# Mutating an antibody Fv against ribosomal protein bS6

The target is the bacterial small ribosomal subunit protein bS6: MIRKYEACILIDPGLDHSELEEEINNILEILKSSGTNVVHHELWGRRTLMYPIKKKNEGYYYLFHFETTPDTLKKINDGLKHREKVLRTLILNIKEFPEFTKNGESESQ

The starting Fv, numbered sequentially along each chain, is: VH: QVQLVQSGAEVRKPGASVKVSCKASGDTIRTNGLSWVRQAPGQGLEWMGSILPFYDYTAYAQKFQGRVTITADESTSTAYMELSSLRSEDTAIYYCARALGRSNYLPSWGKGTLVTVSS VL: DIQMTQSPSTLSASIGDRVTITCRASEGILSHLAWYQQKPGKAPKLLIYKVSNLASGAPSRFSGSGSGTDFTLTISSLQPDDFATYYCQQYFTDPLTFGGGTKLEIK

Backbone model:
């Protein structure tokens, strides 16, 4: 049973944009190697945290939209847990994906 | 279709507080970001803060930190902005504006609430 | 804080003109930029998001371009309905900030 998910991934604010892009590619590899259909990903932004996480007061909030089975989520979470630069993950089942942009930065699947 | 209905105009004296409401008819406010933006007479737009209950997220502009409180009541689909220790410089139109999803650009705006601070 | 500097602050133009308004961020915001139109006595209206995406209901004569720190709103052929004040806004980082506005007036 395929379901739709949004992952909200908090990433170390100390990364420059090139390093951030590399970390995003690492995360995509985890998702894709788990048999997940990644539909879209985008940077929400750099945000101040309400409380420190791993001694950080801000972070990059990155959103991934993907389709997979509920069984696969444990494998995804386990893979993400070992990424040093990933400060927090939240994966939520959603009914519909948010509208995507196509300004040349959209991820194609 | 989401409509944002704001509470009516307010008059306050310096030192008082004001609480403006913003009801989102036709949808819950849990999953969409909502921002408060003010505009003093003849001036530009000034972001005050945002709330996104889905992620338990609230942020405030430093200028208003300690004076502004933004809350949401999901059961009534209503957001609130409370501004304390009012000064004449706080006279402005206060807009609520709603994102589409998690983004912070603002496709939907309330009509604004005029708050007048005068002695 | 990221300051957004709009220019010009006031612009006079005639119907049919091609109009360009600029917005500069004090540091890189990638493509997290929106444009709003505001008429007197009305709430702002979203025109453009993510630099170049036309908002639902916005006329096709509006376009946006730029990246990083330098951004442009263009109106290809000015219409009577376009006389308003225009604001850019970055939504890359807190605090969210607006440009100072560009008032577009009839010449």
């Amino acid at each position: 049973m395929i379901r739709k998910y949004e992952a909200c991934i908090l990433i170390d604010p100390g990364l420059d944009h090139s390093e951030l892009e590399e970390e995003i590619n690492n995360i995509l590899e985890i998702l894709k190697s788990s048999g997940t259909n990644v539909v879209h990903h985008e940077l929400w932004g750099r945000r101040t945290l309400m409380y420190p996480i791993k001694k950080k007061n801000e972070g990059y909030y990155y959103l991934f939209h993907f389709e997979t089975t509920p069984d696969t989520l444990k494998k995804i979470n386990d893979g993400l847990k070992h990424r040093e630069k990933v400060l927090r993950t939240l994966i939520l089942n959603i009914k519909e994906f948010p509208e995507f942009t196509k300004n040349g930065e959209s991820e194609s699947q | 279709q989401v409509q944002l209905v704001q509470s009516g105009a307010e008059v306050r004296k310096p030192g008082a507080s004001v609480k403006v409401s913003c009801k989102a008819s036709g949808d819950t406010i849990r999953t969409n970001g909502l921002s408060w933006v003010r505009q003093a007479p003849g001036q530009g737009l000034e972001w005050m803060g945002s709330i996104l209950p889905f992620y338990d997220y609230t942020a405030y502009a430093q200028k208003f930190q300690g004076r502004v409180t933004i809350t949401a009541d999901e059961s009534t689909s209503t957001a609130y902005m409370e501004l304390s220790s009012l000064r004449s410089e706080d006279t402005a139109i206060y807009y609520c504006a709603r994102a589409l999803g998690r983004s912070n650009y603002l496709p939907s705006w309330g009509k604004g609430t005029l708050v007048t601070v005068s002695s | 804080d990221i300051q957004m500097t709009q220019s010009p602050s006031t612009l006079s133009a005639s119907i049919g003109d091609r109009v360009t308004i600029t917005c500069r961020a004090s540091e890189g915001i990638l493509s997290h930029l929106a444009w709003y139109q505001q008429k007197p006595g009305k709430a702002p209206k979203l025109l453009i998001y993510k630099v170049s995406n036309l908002a639902s209901g916005a006329p096709s004569r509006f376009s946006g371009s730029g990246s990083g720190t330098d951004f442009t709103l263009t109106i290809s052929s000015l219409q009577p309905d376009d006389f308003a004040t225009y604001y850019c806004q970055q939504y890359f980082t807190d605090p969210l900030t607006f440009g100072g506005g560009t008032k577009l007036e009839i010449k």

All structures and effects described here come from computation, and none has been measured in the lab.

1. Where are VH T58I and VL F92Y predicted to land relative to the template, the best design so far? VH Thr58 has no stable contact, while VL Phe92 rests against the target's Leu43 and Arg46 and hydrogen-bonds through its backbone to Arg46 and Arg47. The variant lands about on par, so the starting design remains the template. VH Ile58 reaches the target's Met50, and VL Tyr92 keeps the backbone bonds and Leu43 but no longer leans on Arg46. The gains and losses may simply cancel.

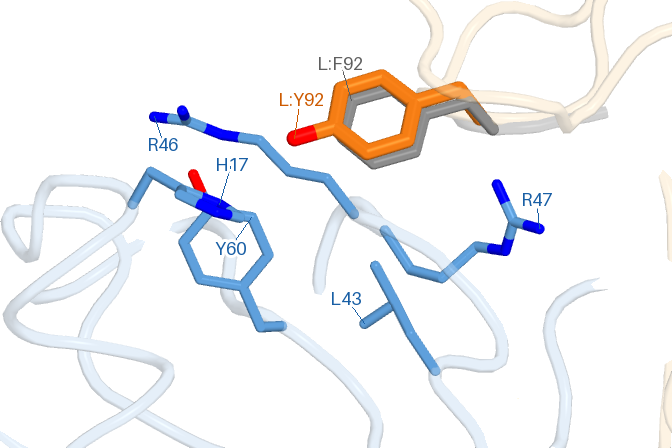
VL F92Y beside the target's Leu43, Arg46 and Arg47, with the old side chain gray, the new one orange and target residues blue. The close-ups each come from a single predicted structure, whose polar contacts are dashed; the text counts only contacts that most of the models share.

2. How does VL L30A affect the predicted favourability of binding? Leu30, in CDR-L1, lies against the target's His17. Favourability goes down, and the leucine stays. Ala30 makes no lasting contact, probably because a methyl group is too short to reach the histidine ring. New contacts from VL Asp94 to the target's Arg46 and Arg47 do not make up the difference.

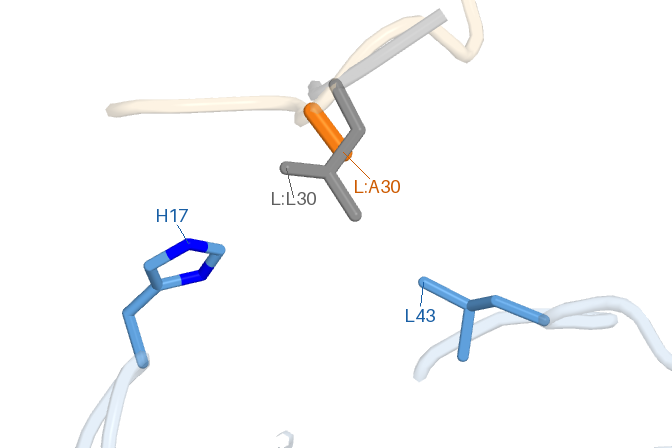
VL L30A with the target's His17 and Leu43.

3. If you paired VH F54L with VL F92Y, what would you anticipate for binding? VH Phe54 touches the target's Leu92, and VL Phe92 sits against its Leu43 and Arg46. The prediction is an improvement, and both mutations enter the template. VH Leu54 retains the hydrophobic contact, VL Tyr92 behaves as in trial 1, and VL Asp94 now engages the target's Arg46, Arg47 and Thr48. The hydrogen bond to Thr48, not gained in the earlier trials, may help, but neither mutation can be credited alone.

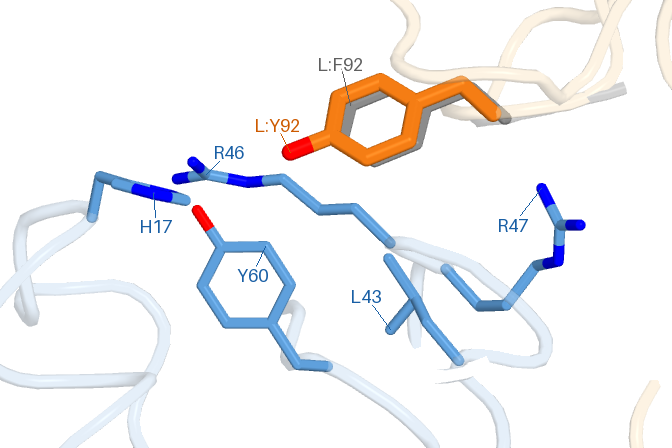
VL F92Y with the target's Leu43, Arg46, Arg47 and Tyr60.

4. Can VH L52T with VH Y57F be expected to out-bind the template? Both old CDR-H2 residues touch the target's Trp44, and VH Tyr57 also meets Arg47. No, the pair falls far short and is dropped. The new residues keep those partners, and VH Phe57 adds the target's Tyr61. Across the interface, however, VL Tyr91 and Tyr92 lose their backbone bonds to Arg47, and VL Asp94 loses its bond to Thr48. A change in CDR-H2 may thus unsettle the way CDR-L3 sits.

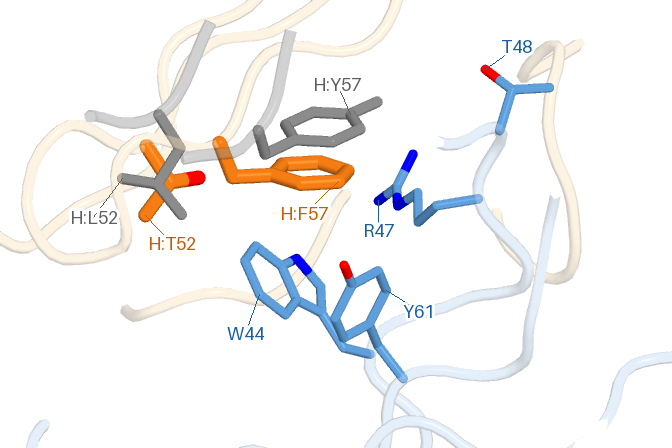
VH Y57F and L52T with the target's Trp44, Arg47, Thr48 and Tyr61.

5. Where does a variant with VH L52M, Y57I and S103W stand in the predictions? VH Leu52 and Tyr57 cover the target's Trp44, which VH Ser103 only grazes, and Tyr57 also touches Arg47. It stands below the template and is set aside. VH Met52 and Ile57 still reach Trp44, and VH Trp103 hydrogen-bonds to the target's Glu42. But Ile57 trades Arg47 for the target's Tyr61, and VH Asn104 loses its hydrogen bond to Trp44. Those losses plausibly outweigh the new contacts.

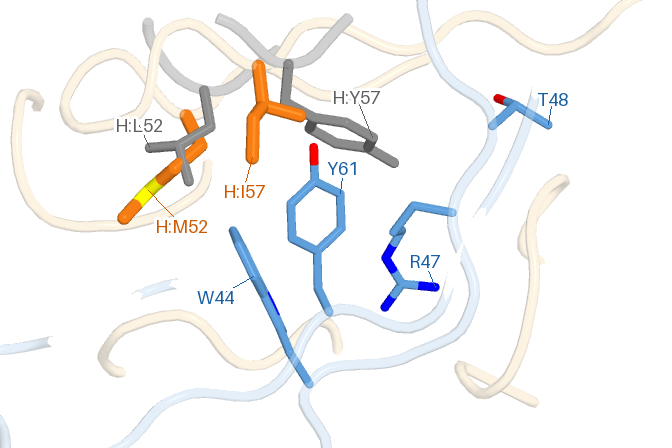
VH Y57I and L52M with the target's Trp44, Arg47 and Tyr61.

6. What happens to the computed favourability of binding with VH L54A, VL Y49I and VL Y92V? VH Leu54 touches the target's Leu92, framework residue VL Tyr49 has no consistent partner, and VL Tyr92 lies on the target's Leu43. Favourability drops sharply, and the template is unchanged. The variant cannot be placed reliably on the target, so its contacts offer no explanation. Shrinking side chains on both VH and VL may remove too much hydrophobic surface.

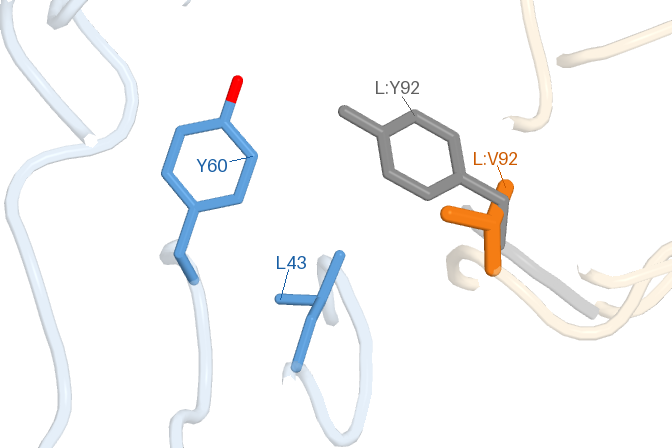
VL Y92V with the target's Leu43 and Tyr60.

7. What would you expect from VH Y55W, VH L100I and VL D94E together? VH Tyr55 hydrogen-bonds to the target's Glu6 and nestles against Cys8, Leu90 and Leu92, while VH Leu100 skims Glu99. VL Asp94 forms a salt bridge with the target's Arg47 and hydrogen bonds with Arg46 and Thr48. A large decline is predicted, and nothing is kept. VH Trp55 preserves the tyrosine's partners and VH Ile100 settles against Glu99. VL Glu94, though, loses the salt bridge and the bonds to the Arg46 backbone and Thr48 side chain. Its extra methylene may carry the carboxylate out of position.

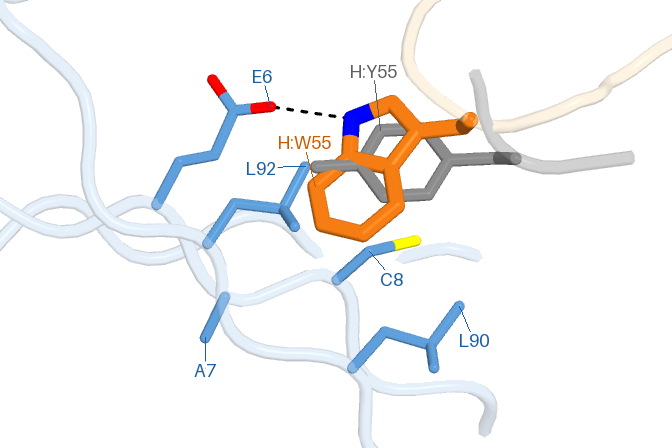
VH Y55W with the target's Glu6, Ala7, Cys8, Leu90 and Leu92.

8. Can VH R102Y with VL Y92W beat the template in predicted binding? VH Arg102, in CDR-H3, makes a salt bridge to the target's Glu6, bonds through its backbone to Trp44 and touches Leu63. VL Tyr92 covers the target's Leu43. No, the variant trails by a wide margin and is discarded. VL Trp92 spreads onto the target's Gly45, Arg46 and Tyr60, while VH Tyr102 offers Glu6 a neutral hydrogen bond. Losing the charge pair is a likely cost, although the bulkier tryptophan could also contribute.

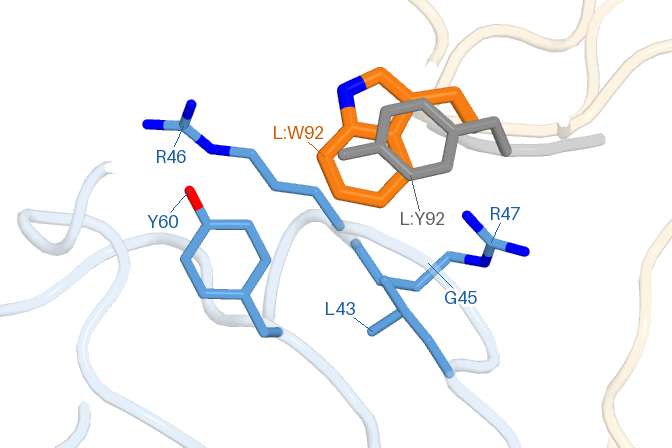
VL Y92W with the target's Leu43, Gly45, Arg46, Arg47 and Tyr60.

9. Where do VH Y55R, VH Y57D and VL Y49I place the design in modelled binding? VH Tyr55 contacts the target's Glu6, Cys8, Leu90 and Leu92, VH Tyr57 contacts Trp44 and Arg47, and VL Tyr49 has no regular partner. They place it below the template, which stays. VH Arg55 and Asp57 form salt bridges with Glu6 and Arg47 respectively, and VL Ile49 just brushes the target's Thr101. Charged groups are costly to strip of water, so the bridges may not repay the loss of the aromatic rings.

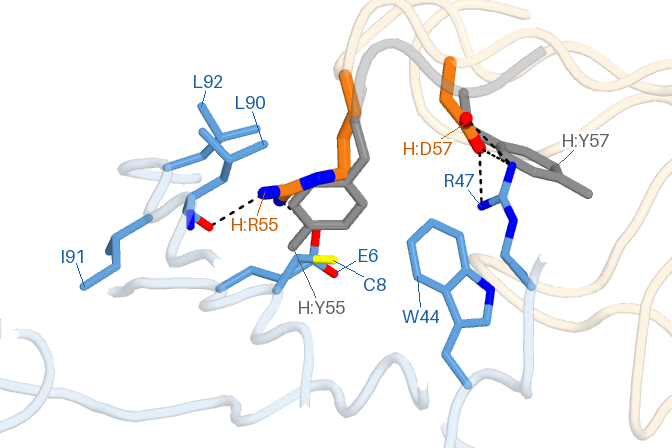
VH Y55R and Y57D near the target's Glu6, Trp44, Arg47 and Leu90, with the old binder laid onto the new pose.

10. How does predicted binding respond to VL T93A? Thr93, in CDR-L3, touches the target's Arg46 and hydrogen-bonds to its backbone. Binding becomes more favourable, and Ala93 joins the template. The alanine gives up the hydrogen bond but stays against Arg46, which regains the salt bridge to VL Glu27 seen in the starting design. VH Arg102 also closes on the target's Trp44 as VH Asn104 loses its bond there. The smaller side chain may let the surrounding residues settle better.

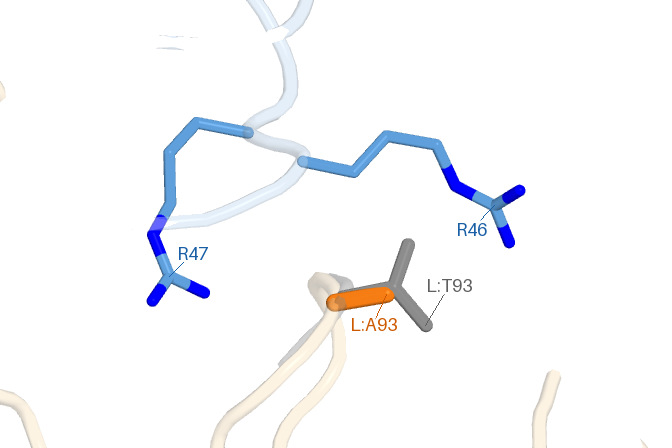
VL T93A with the target's Arg46 and Arg47.

11. If you tried VH A99G, VH S103A and VL Y91V, what outcome would you anticipate? VH Ala99 makes no persistent contact, VH Ser103 grazes the target's Trp44, and VL Tyr91 bonds to its Arg47 through the backbone. An improvement is predicted, and all three are carried forward. The new residues contact the target much as the old ones did, while VH Tyr55 shifts from the target's Leu90 and Leu92 toward Leu63. The contacts do not explain the gain, though smaller side chains might ease crowding among the loops.

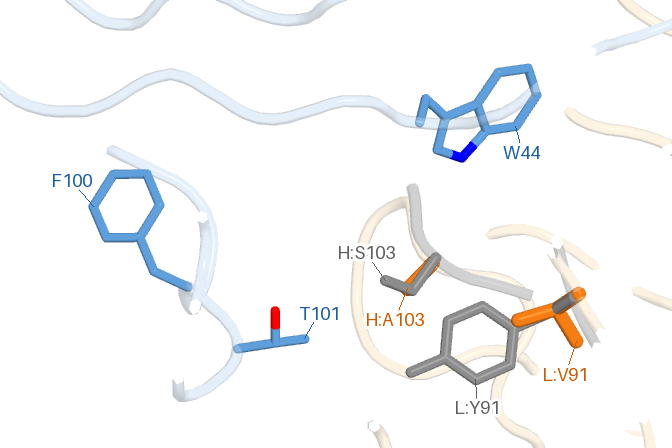
VL Y91V and VH S103A with the target's Trp44, Phe100 and Thr101.

12. Is VL S52L expected to out-bind the template? Ser52, in CDR-L2, has no settled contact with the target. No, it roughly ties, and the serine is retained. Leu52 only brushes the target's Asn103 and Gly104, while VL Lys50 picks up Thr101. This polar loop near the target's C-terminus probably gives a leucine little to bury itself against.

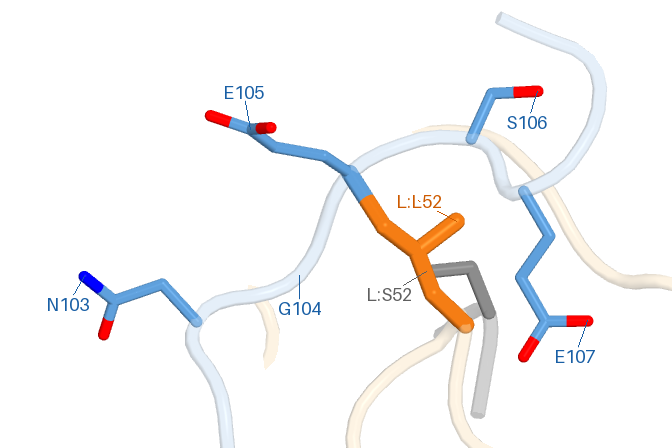
VL S52L beside the target's loop from Asn103 to Glu107.

13. Where does VH L54I land in the predictions? Leu54 meets the target's Leu92. The variant is about level with the template, so leucine remains. Ile54 makes the same contact, suggesting that this spot accepts an aliphatic side chain of this size wherever it branches.

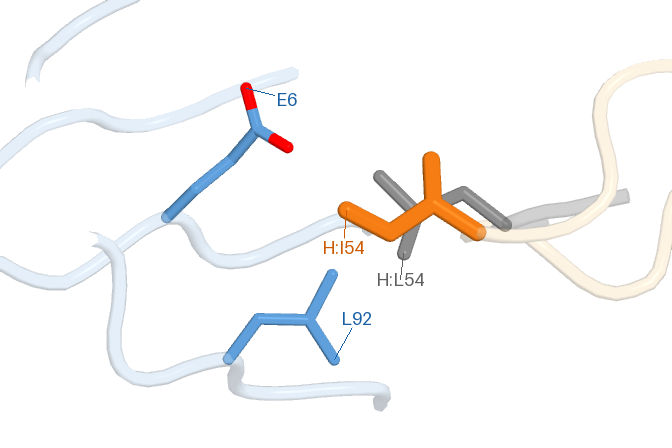
VH L54I with the target's Glu6 and Leu92.

14. How do VH Y55L and VH Y57E change the computed favourability of binding? VH Tyr55 now hydrogen-bonds to the target's Glu6 and touches Cys8, Trp44 and Leu63, while VH Tyr57 lies against Trp44 and Arg47. Favourability falls steeply, and both tyrosines stay. VH Leu55 keeps hydrophobic contacts but cannot bond to Glu6. VH Glu57 leaves its old partners for a salt bridge with the target's Arg88 and hydrogen bonds to Met50 and Tyr61. VH Thr58 and Tyr60 also lose their hold on Met50. As in trial 9, new polar contacts seem a poor exchange for the rings.

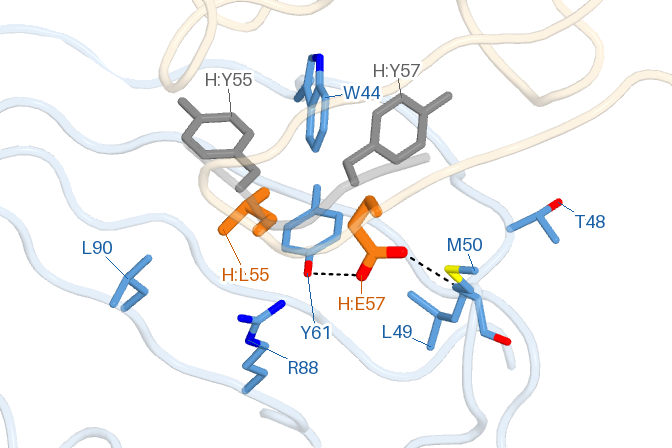
VH Y55L and Y57E with the target's Trp44, Met50, Tyr61 and Arg88.

15. What would you anticipate from combining S31L, Y92W and A93P in VL? Ser31 has no steady partner, Tyr92 rests on the target's Leu43, and Ala93 on its Arg46. The prediction is a large decline, so the template holds. VL Leu31 reaches the target's Glu107 and VL Trp92 adds Arg46 and Tyr60, but VL Pro93 makes only glancing contact with Arg46 and Arg47. Proline may constrain the loop awkwardly. Tryptophan also featured in the decline of trial 8, so either could be responsible.

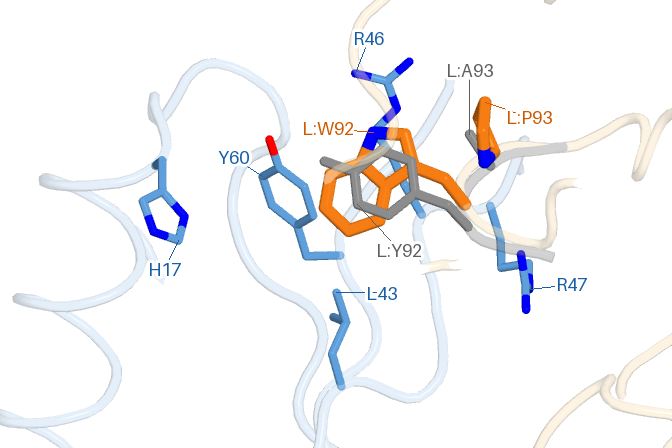
VL Y92W and A93P with the target's Leu43, Arg46, Arg47 and Tyr60.

16. Can VH Y57L with VL Y92D outdo the template in modelled binding? VH Tyr57 touches the target's Trp44 and Arg47, and VL Tyr92 covers its Leu43. No, the pair falls far behind and is left out. VH Leu57 swaps Arg47 for the target's Tyr61. VL Asp92 keeps the backbone bonds but loses Leu43, and the salt bridge from VL Glu27 to the target's Arg46 disappears. Despite the nearby arginines, a carboxylate seems ill suited to a position facing a leucine, though the VH mutation may share the blame.

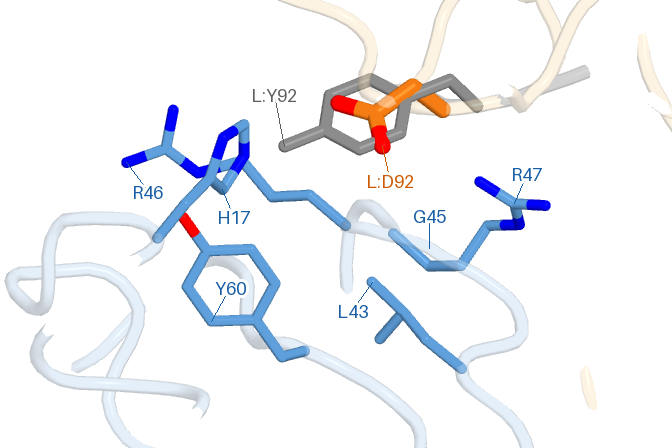
VL Y92D with the target's Leu43, Arg46, Arg47 and Tyr60.

17. Where are VL E27N and VL N53R predicted to leave the design? VL Glu27 pairs with the target's Arg46, and VL Asn53 lightly touches its Asn103. They leave it about on par, and neither is adopted. VL Asn27 loses the salt bridge, VL Ala93 slips off Arg46, and VL Arg53 merely skims the target from Phe100 to Asn103. Either the bridge contributes little or the arginine offsets its loss.

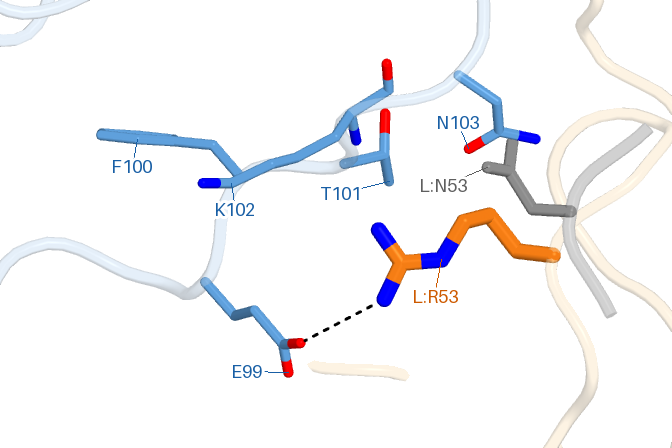
VL N53R beside the target's loop from Glu99 to Asn103.

The best design is the template from trial 11, predicted to bind far better than the start and modelled with a confident interface. It carries VH F54L, A99G and S103A, and VL Y91V, F92Y and T93A: VH: QVQLVQSGAEVRKPGASVKVSCKASGDTIRTNGLSWVRQAPGQGLEWMGSILPLYDYTAYAQKFQGRVTITADESTSTAYMELSSLRSEDTAIYYCARGLGRANYLPSWGKGTLVTVSS VL: DIQMTQSPSTLSASIGDRVTITCRASEGILSHLAWYQQKPGKAPKLLIYKVSNLASGAPSRFSGSGSGTDFTLTISSLQPDDFATYYCQQVYADPLTFGGGTKLEIK

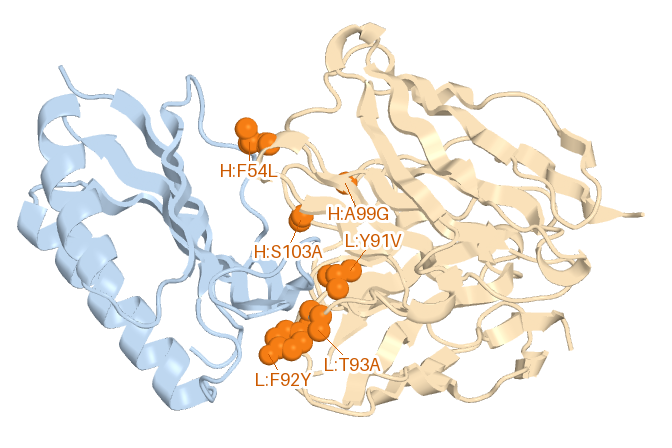
The whole final complex, with the target pale blue, the binder pale orange and side chains that differ from the start as orange spheres.

The predictions favour a binder that holds the target's strand from Leu43 to Thr48 with both chains. In VH, that means leucine at 52 and tyrosine at 57 against Trp44. The target's Glu6 takes a hydrogen bond from VH Tyr55 and a salt bridge from VH Arg102, and its Leu92 suits leucine or isoleucine at VH 54. In VL, the CDR-L3 backbone bonds to Arg46 and Arg47, with tyrosine at 92 over Leu43, a small alanine at 93, and aspartate at 94 for Arg47 and Thr48. VL His32 also holds Leu43.

The predictions argue against trimming VL Leu30, at least in the starting design, and show no gain from light contacts with the target's C-terminal loop. They also discourage replacing VH Leu52, Tyr55, Tyr57 or Arg102, lengthening VL Asp94, or putting tryptophan, valine or aspartate at VL 92 or proline at VL 93. Those replacements all came in combinations, so their individual costs remain uncertain.